Student: What is the target?

Tutor: A LytR/AlgR family response regulator transcription factor from Butyricimonas, possibly just one domain.

Student: The target sequence is MNKIDNSIDHHDPFGFFVRQGDFQRKCYYSEILWVEADRCYSDIYRKGKSRISVVHPMASVEQMLPKEWFMRIHRSYIVNLRFVDGFVGNSVCIGEKMLPISAPYKENLYAYFHFLDSLRRKKCGNKS

The starting antibody Fv is VH: EVQLQESGPSLVKPSQTLSLTCSVTGDSITSGAWNWIRKFPGNKLEYMGYISYEGSTGYNPSLESRISITRDTSKNQYYLQLNSVTTEDTATYFCARLNNPGGMDYWGQGTTLTVSS VL: QAVVTQESALTTSPGETVTLTCRSSTGAVTENNHANWVQEKPDHLFTGLIGGTSNRVPGVPARFSGSLIGDKAALTITGAQTEDEAIYFCALRGDKSDVFGGGTKLTVL

Here is the predicted structure of the unmutated complex.
């Protein structure tokens, strides 16, 4: 497959690179669970791997993430929508982690998902 | 060749406000995060706080009631203000850049401040 | 608030491998603590060596490496040189602030 044929802008559909020392490390979208702002860091949490921490603004990391898969839900949190497995109160669940949703982001986040019952009463229920 | 240079008074009286300037060349203060650290007599370092690339701040809880960090992006400078100083604030004050790969890579030469009546 | 503890002093010889450690009073040091290592030479000359546990700052000699060993962050100097005689500080990302250790004076004889 020709990489040029994967997008009009020739974007890599599988991930993006972050520099760590002299090394460029690829962050695969399929492995990213959520991104969390912590002071001057953005922490990229990954499934089954250690987190990657970068000194970049949350907005810059957000621009590297496909909007079909990732959504900002809080000034401090971006989630991979494919790993959201529960809702409780004003929070999403990814596994056992509960991430808060702030008001500006609620409408778009809830609109992405299908709900058989009304929101507001679900607990984070995904336990293996 | 990123360079950081602290400037400000060398002597301040108790109860006054300390004001220091960090002048940055070779990089923009709108990238990375920009820190203040002090070294006490006895060689102990204390992290004081930062101002980030977008202008948000974070402070050591022990100083939070007295500290303010600001910047002027047009001058490529950031500033430390420490209110109500006492003799325990006598130290050498450093500015330092925190950058990817996540280190405090460049430091200024430090400026020594004595708090004495 | 966390207390970060380092060896107060270590002595090594040129060509030897030496490891400095950094321990937290609140528990094991992990990648979440983003251990930083900085070198201080005489007259307050500070330079960064390692960030984020293991990421060498560009331009830092390859003999410097950072890692986690057991419950501690570690700085390893493989093949120490006389110019490596300095004070080495670690800093750990704490709950609301970075916390520096007391520093390790490394003597190279």
């Amino acid at each position: 497959m020709n990489k040029i044929d994967n997008s009009i802008d020739h974007h890599d559909p599988f991930g993006f690179f972050v520099r760590q020392g002299d090394f460029q490390r690829k962050c695969y979208y399929s492995e990213i669970l959520w991104v969390e702002a912590d002071r001057c860091y953005s922490d990229i949490y990954r499934k089954g791997k250690s987190r990657i921490s970068v000194v970049h603004p949350m907005a810059s990391v957000e621009q590297m993430l496909p909007k079909e898969w990732f959504m900002r839900i809080h000034r401090s949190y971006i989630v991979n929508l494919r790993f959201v497995d529960g809702f409780v109160g004003n929070s999403v669940c990814i596994g056992e982690k509960m991430l808060p949703i702030s008001a500006p982001y609620k409408e778009n986040l809830y609109a992405y998902f299908h709900f058989l019952d009304s929101l507001r009463r679900k607990k984070c229920g995904n336990k293996s | 060749e990123v360079q950081l240079q602290e400037s400000g008074p060398s002597l301040v009286k108790p109860s006054q406000t300390l004001s220091l300037t960090c002048s940055v060349t070779g990089d923009s203060i709108t990238s990375g995060a920009w820190n203040w650290i002090r070294k006490f007599p006895g060689n102990k370092l204390e992290y004081m706080g930062y101002i980030s690339y977008e202008g948000s701040t974070g402070y050591n809880p022990s100083l939070e009631s007295r500290i303010s960090i600001t910047r002027d992006t047009s001058k490529n400078q950031y500033y430390l203000q420490l209110n109500s100083v006492t003799t325990e604030d006598t130290a050498t004050y450093f500015c330092a850049r925190l950058n990817n790969p996540g280190g405090m890579d460049y430091w200024g030469q430090g400026t020594t401040l004595t708090v004495s009546s | 608030q966390a207390v970060v503890t380092q060896e107060s002093a270590l002595t090594t010889s040129p060509g030897e491998t030496v490891t400095l450690t950094c321990r937290s009073s609140t528990g094991a040091v992990t990648e979440n603590n983003h251990a930083n290592w900085v070198q201080e030479k005489p007259d307050h000359l500070f330079t960064g060596l390692i960030g984020g546990t293991s990421n060498r700052v560009p331009g830092v000699p390859a003999r410097f490496s950072g890692s986690l060993i057991g419950d501690k962050a570690a700085l390893t100097i493989t093949g120490a040189q006389t110019e490596d005689e300095a004070i080495y500080f670690c800093a750990l990302r704490g709950d609301k602030s970075d916390v520096f250790g007391g520093g390790t004076k490394l003597t190279v004889l």

Where is the site?

Tutor: On strands and loops around target Asp38 to Asp43 and Arg51 to Pro57. Numbering is sequential along each chain, antibody included. All structures and effects here are model predictions, with no binding measurements behind them.

Student: Up, down or flat: how do VH Tyr50 to Trp, VL Ser97 to Gln and VL Asp98 to Trp together affect predicted binding?

Tutor: Sharply down, with no reliable pose. Originally Tyr50 packs against target Arg39, Ser97 grazes it and Asp98 forms a salt bridge with it. Lost charge pairing or added bulk could be responsible.

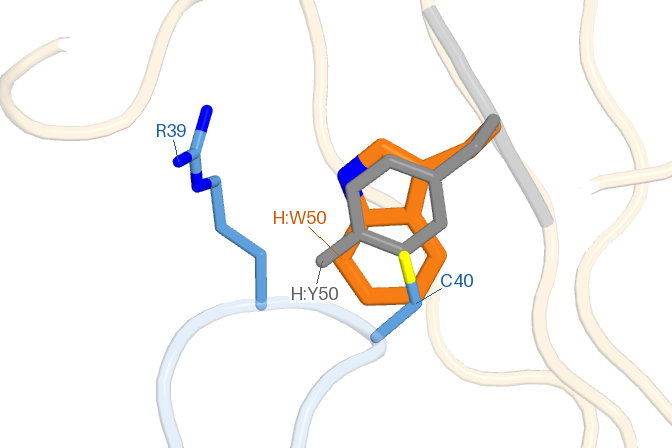
VH Tyr50 to Trp, overlaid on the earlier pose near target Arg39 and Cys40, with the old side chain gray, the new orange and target residues blue. Throughout, dashed lines are the polar contacts of just the one model drawn; the discussion ignores those that don't recur across predictions.

Student: Would I regret ordering VL Arg93 to Phe?

Tutor: Probably; predicted binding worsens and the pose becomes uncertain. Although near target Arg39 and Arg51, Arg93 forms salt bridges with Asp38 and Asp43, hydrogen-bonds to Ser53 and packs against Tyr41. Phenylalanine could supply only the packing.

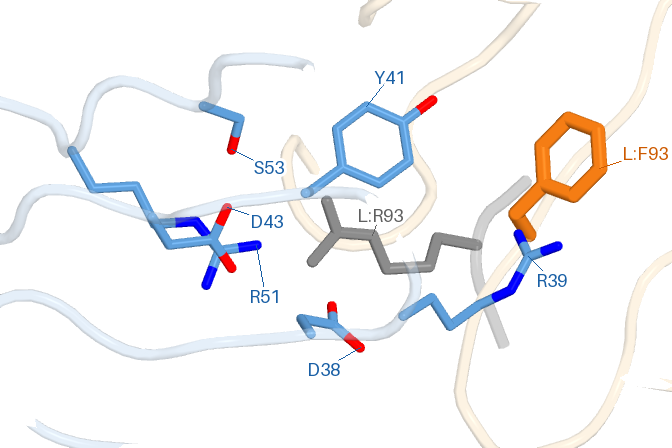
VL Arg93 to Phe, near target Asp38, Tyr41, Asp43 and Ser53.

Student: What happens with VH Pro101 to Leu, VL Arg93 to Ser and VL Asp98 to Tyr?

Tutor: Predicted binding gets much weaker, with no dependable pose. Pro101 has no steady contact to lose, but the VL mutations remove both charges that pair with target Asp38, Asp43 and Arg39, a plausible cause.

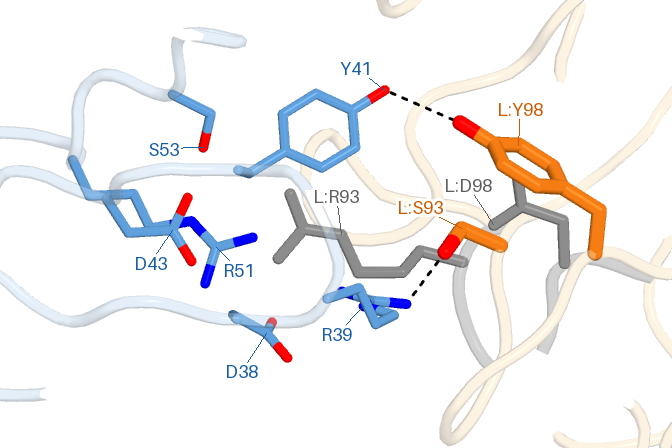
VL Arg93 to Ser and Asp98 to Tyr, near target Asp38, Arg39 and Asp43.

Student: Is VH Ser31 to Asp, VH Leu98 to Ile and VL Arg93 to Glu predicted to give a better binder?

Tutor: No, worse, and the pose is unresolved. Ser31 has no steady contact, while Leu98 packs against target Cys40 and Tyr41. Glutamate facing the target's two aspartates may be repelled, though this design doesn't isolate it.

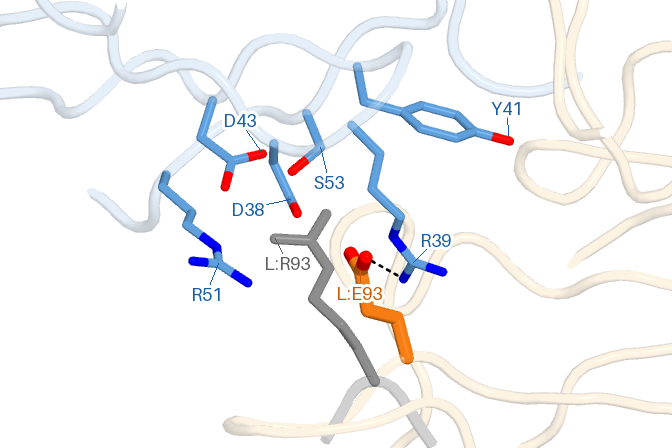
VL Arg93 to Glu, near target Asp38, Arg39, Asp43 and Arg51.

Student: Would VH Leu98 to Phe with VL Pro58 to Ile tighten or loosen the grip?

Tutor: Neither, the model suggests. Phenylalanine keeps leucine's packing against target Cys40 and Tyr41, and VL position 58 stays off the interface. VH Glu54 gains a salt bridge to target Arg72, but the start remains the running best.

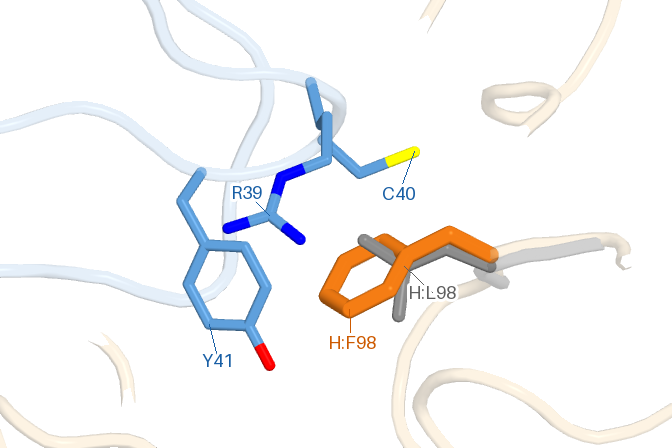
VH Leu98 to Phe near target Arg39, Cys40 and Tyr41, with the old binder overlaid on the new pose.

Student: Up, down or flat for VH Tyr53 to Trp, VH Leu98 to Gln and VL Lys96 to Tyr?

Tutor: Predicted down, without a trustworthy pose. Tyr53 originally rests on target Pro57, and Lys96 brushes Arg39. Polar glutamine may suit the Cys40 and Tyr41 patch poorly, but any of the three could matter.

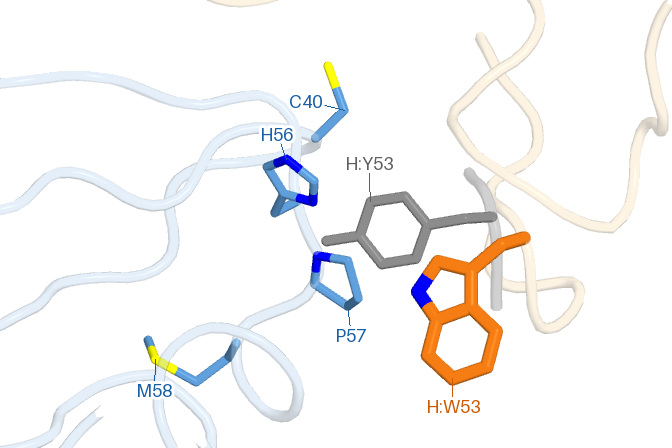
VH Tyr53 to Trp, overlaid on the earlier pose near target His56, Pro57 and Met58.

Student: Is VL Gly94 to Phe something I'd regret ordering?

Tutor: No, predicted binding improves greatly, making this the running best. Glycine's backbone hydrogen bond to target Arg39 disappears, and phenylalanine makes no steady target contact. Instead, VH Tyr47 hydrogen-bonds to Arg39, VH Leu98 shifts its packing from Cys40 to Arg39, and VH Asn100 hydrogen-bonds to Cys40's backbone. Replacing flexible glycine may reshape the loop and reseat the interface.

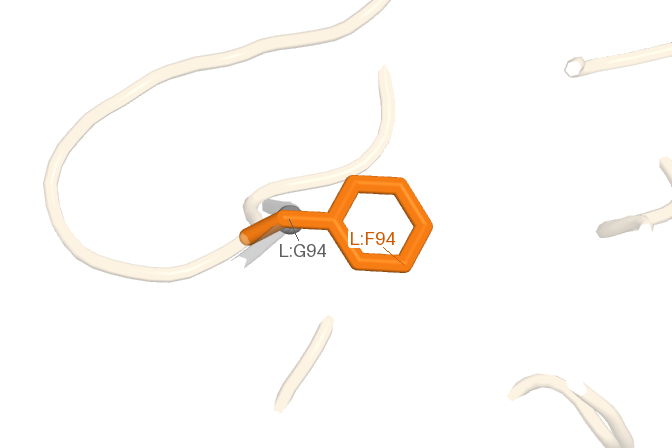
VL Gly94 to Phe, with the old binder overlaid on the new pose and no target residue close enough to draw.

Student: What happens if we add VL Asn32 to Ala and VL Ser54 to Trp?

Tutor: Predicted binding weakens greatly, leaving no reliable pose. Asn32 hydrogen-bonds to the backbone of target Arg51 and Ser53, which alanine's side chain cannot do. Ser54 has no steady contact, though tryptophan's bulk could also interfere.

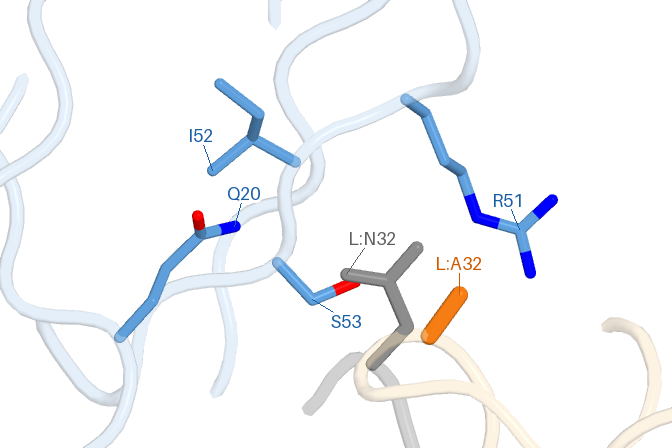
VL Asn32 to Ala, near target Gln20, Arg51, Ile52 and Ser53.

Student: Does VH Ala33 to Tyr with VH Tyr50 to Gly make a better binder?

Tutor: No, it is predicted worse. Tyr33 keeps alanine's contact with target Arg39 and adds Cys40, but Gly50 loses its packing on Arg39, and VH Tyr47 and Leu98 also let go of it. The new ring apparently cannot replace the old.

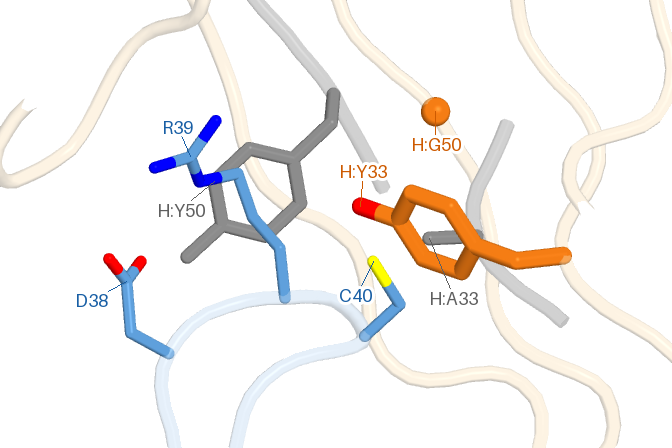
VH Ala33 to Tyr and Tyr50 to Gly, near target Asp38, Arg39 and Cys40.

Student: Would VL Ser54 to Arg tighten or loosen the grip?

Tutor: Loosen it, in the prediction. Serine has no steady contact and arginine only skims target Gly21, while VL Lys96 loses a backbone hydrogen bond to Asp38. A large side chain here may disturb the fit indirectly.

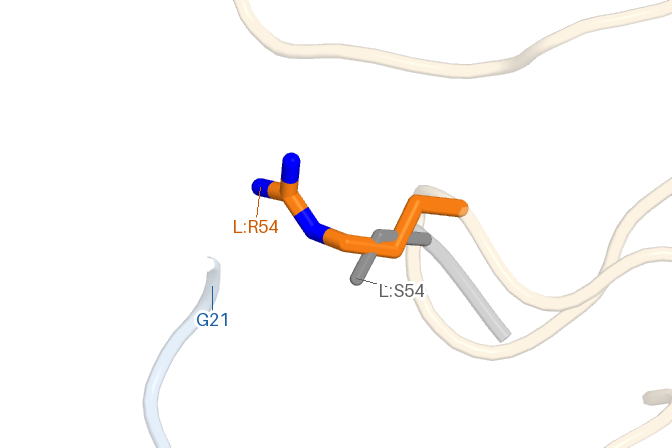
VL Ser54 to Arg, near target Gly21.

Student: Up, down or flat with VH Gly32 to Leu and VL Arg93 to Pro?

Tutor: Down, by the model. VH position 32 only grazes target Cys40 either way. Proline gives up arginine's salt bridges and its Tyr41 and Ser53 contacts, merely brushing Arg39. New hydrogen bonds elsewhere, to target Val55 and Gln20, seemingly don't compensate.

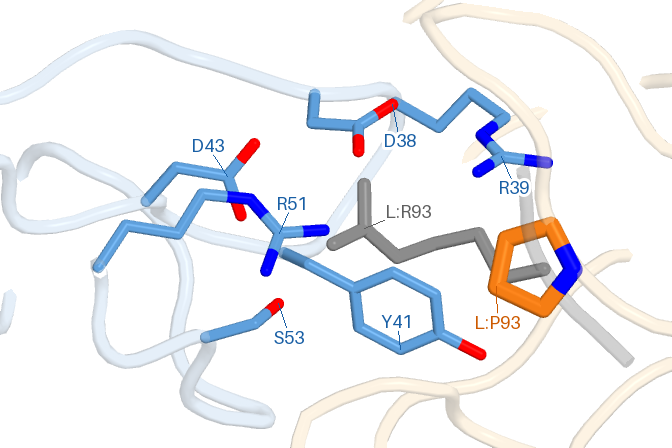
VL Arg93 to Pro, near target Asp38, Arg39, Tyr41 and Asp43.

Student: Would I regret VH Gly55 to Asn with VL Ser97 to Met?

Tutor: No, predicted binding improves, and both join Phe94 in the running best. Asn55 loses glycine's faint contact with target Arg75, and Met97, like serine, just skims Arg39. VH Asn100 trades packing on target Tyr41 for a hydrogen bond to Val55's backbone. These contacts don't clearly explain the gain.

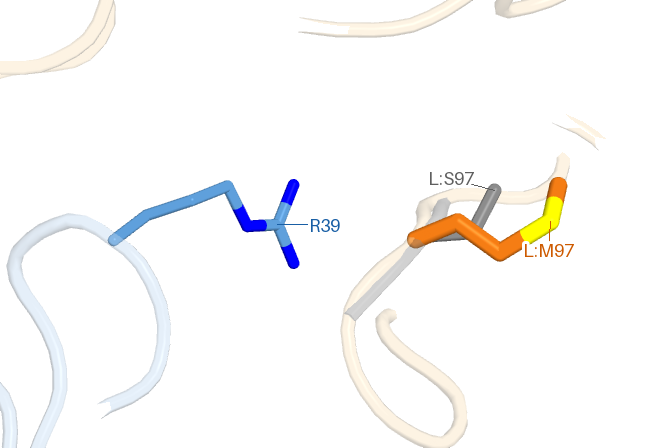
VL Ser97 to Met, near target Arg39.

Student: What happens if we go with VH Tyr50 to Val and VH Leu98 to Phe?

Tutor: Predicted binding falls steeply. Valine still touches target Arg39, but Phe98 keeps Tyr41 while leaving Arg39 for Cys40. VH Ala33 also loses Arg39, and VL Lys96 loses its salt bridge to target Glu36. Phe98 was tolerated earlier, which casts suspicion on valine, although the background differs.

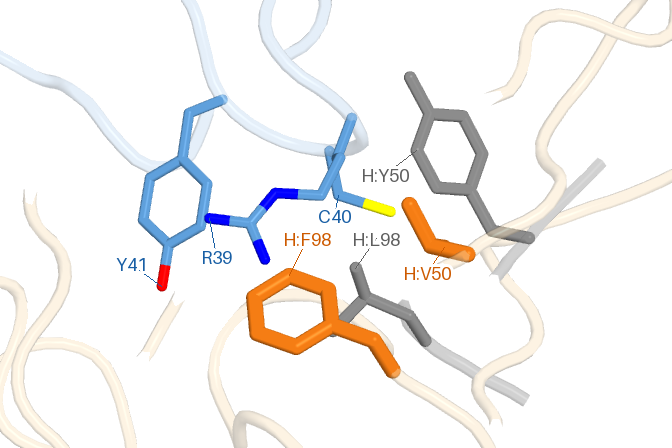
VH Tyr50 to Val and Leu98 to Phe, near target Arg39, Cys40 and Tyr41.

Student: Is changing VH Ala33, Glu54 and Pro101 all to Asn predicted to be better?

Tutor: Yes, and it becomes the running best. Position 33 still packs against target Arg39, and 101 still grazes Val55. Position 54 swaps its Arg72 salt bridge for a backbone hydrogen bond to Arg75, which VH Ser56 now bonds too. VH Asn100 loses its bonds to Cys40 and Val55. The Arg75 bonds may help, but no single mutation can take credit.

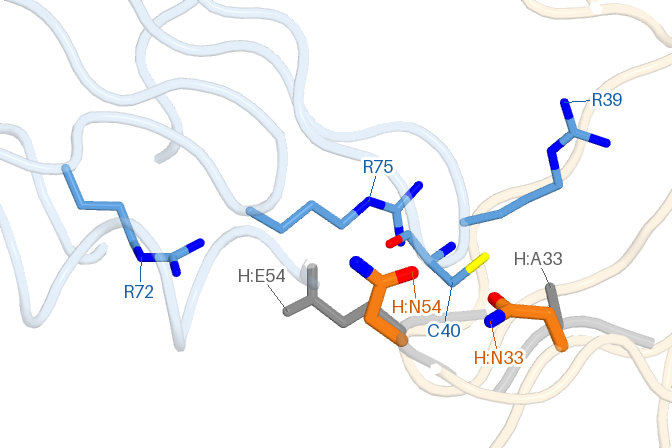
VH Glu54 to Asn and Ala33 to Asn, near target Arg39, Cys40, Arg72 and Arg75.

Student: Would VH Asn99 to Glu tighten or loosen the grip?

Tutor: Neither, as modelled, so it isn't kept. Both residues only brush target Cys40, and the new charge finds no partner.

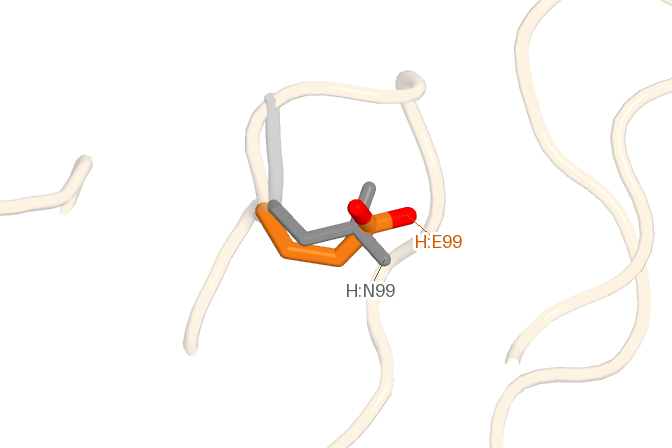
VH Asn99 to Glu, with no target residue close enough to draw.

Student: Which design is best overall?

Tutor: The one with VH Asn33, Asn54, Asn55 and Asn101, plus VL Phe94 and Met97. It has a confidently modelled interface and is predicted to bind far better than the start.

Its sequence is VH: EVQLQESGPSLVKPSQTLSLTCSVTGDSITSGNWNWIRKFPGNKLEYMGYISYNNSTGYNPSLESRISITRDTSKNQYYLQLNSVTTEDTATYFCARLNNNGGMDYWGQGTTLTVSS VL: QAVVTQESALTTSPGETVTLTCRSSTGAVTENNHANWVQEKPDHLFTGLIGGTSNRVPGVPARFSGSLIGDKAALTITGAQTEDEAIYFCALRFDKMDVFGGGTKLTVL

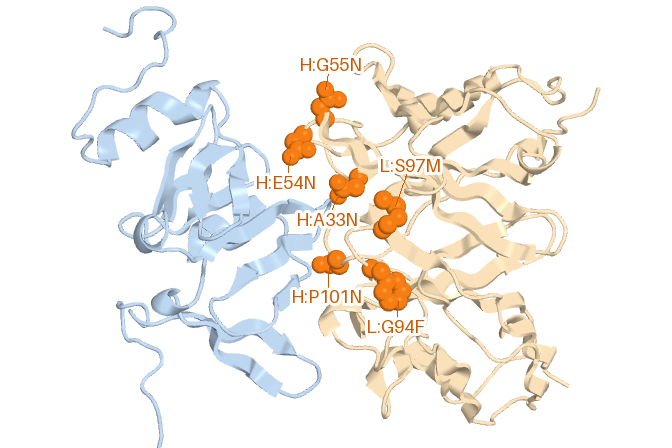
The final complex, with the target pale blue, the binder pale orange and side chains differing from the start as orange spheres.

Student: What does this target want from a binder?

Tutor: The predictions favor arginine at VL 93, pairing with target Asp38 and Asp43. They favor surrounding target Arg39 with an acid at VL 98, tyrosines at VH 47 and 50, and hydrophobic VH Leu98, which also covers Cys40 and Tyr41. Polar VL Asn32 and His34 hold the target around Ser53, VL Lys96 pairs with Glu36, and VH Asn54 and Ser56 bond to Arg75. Phenylalanine is favored over glycine at VL 94, apparently indirectly.

They disfavor phenylalanine at VL 93 and arginine at VL 54. Other replacements of VL Arg93, Asn32 or Asp98, or of VH Tyr50, also look risky, though that evidence comes only from combined mutations.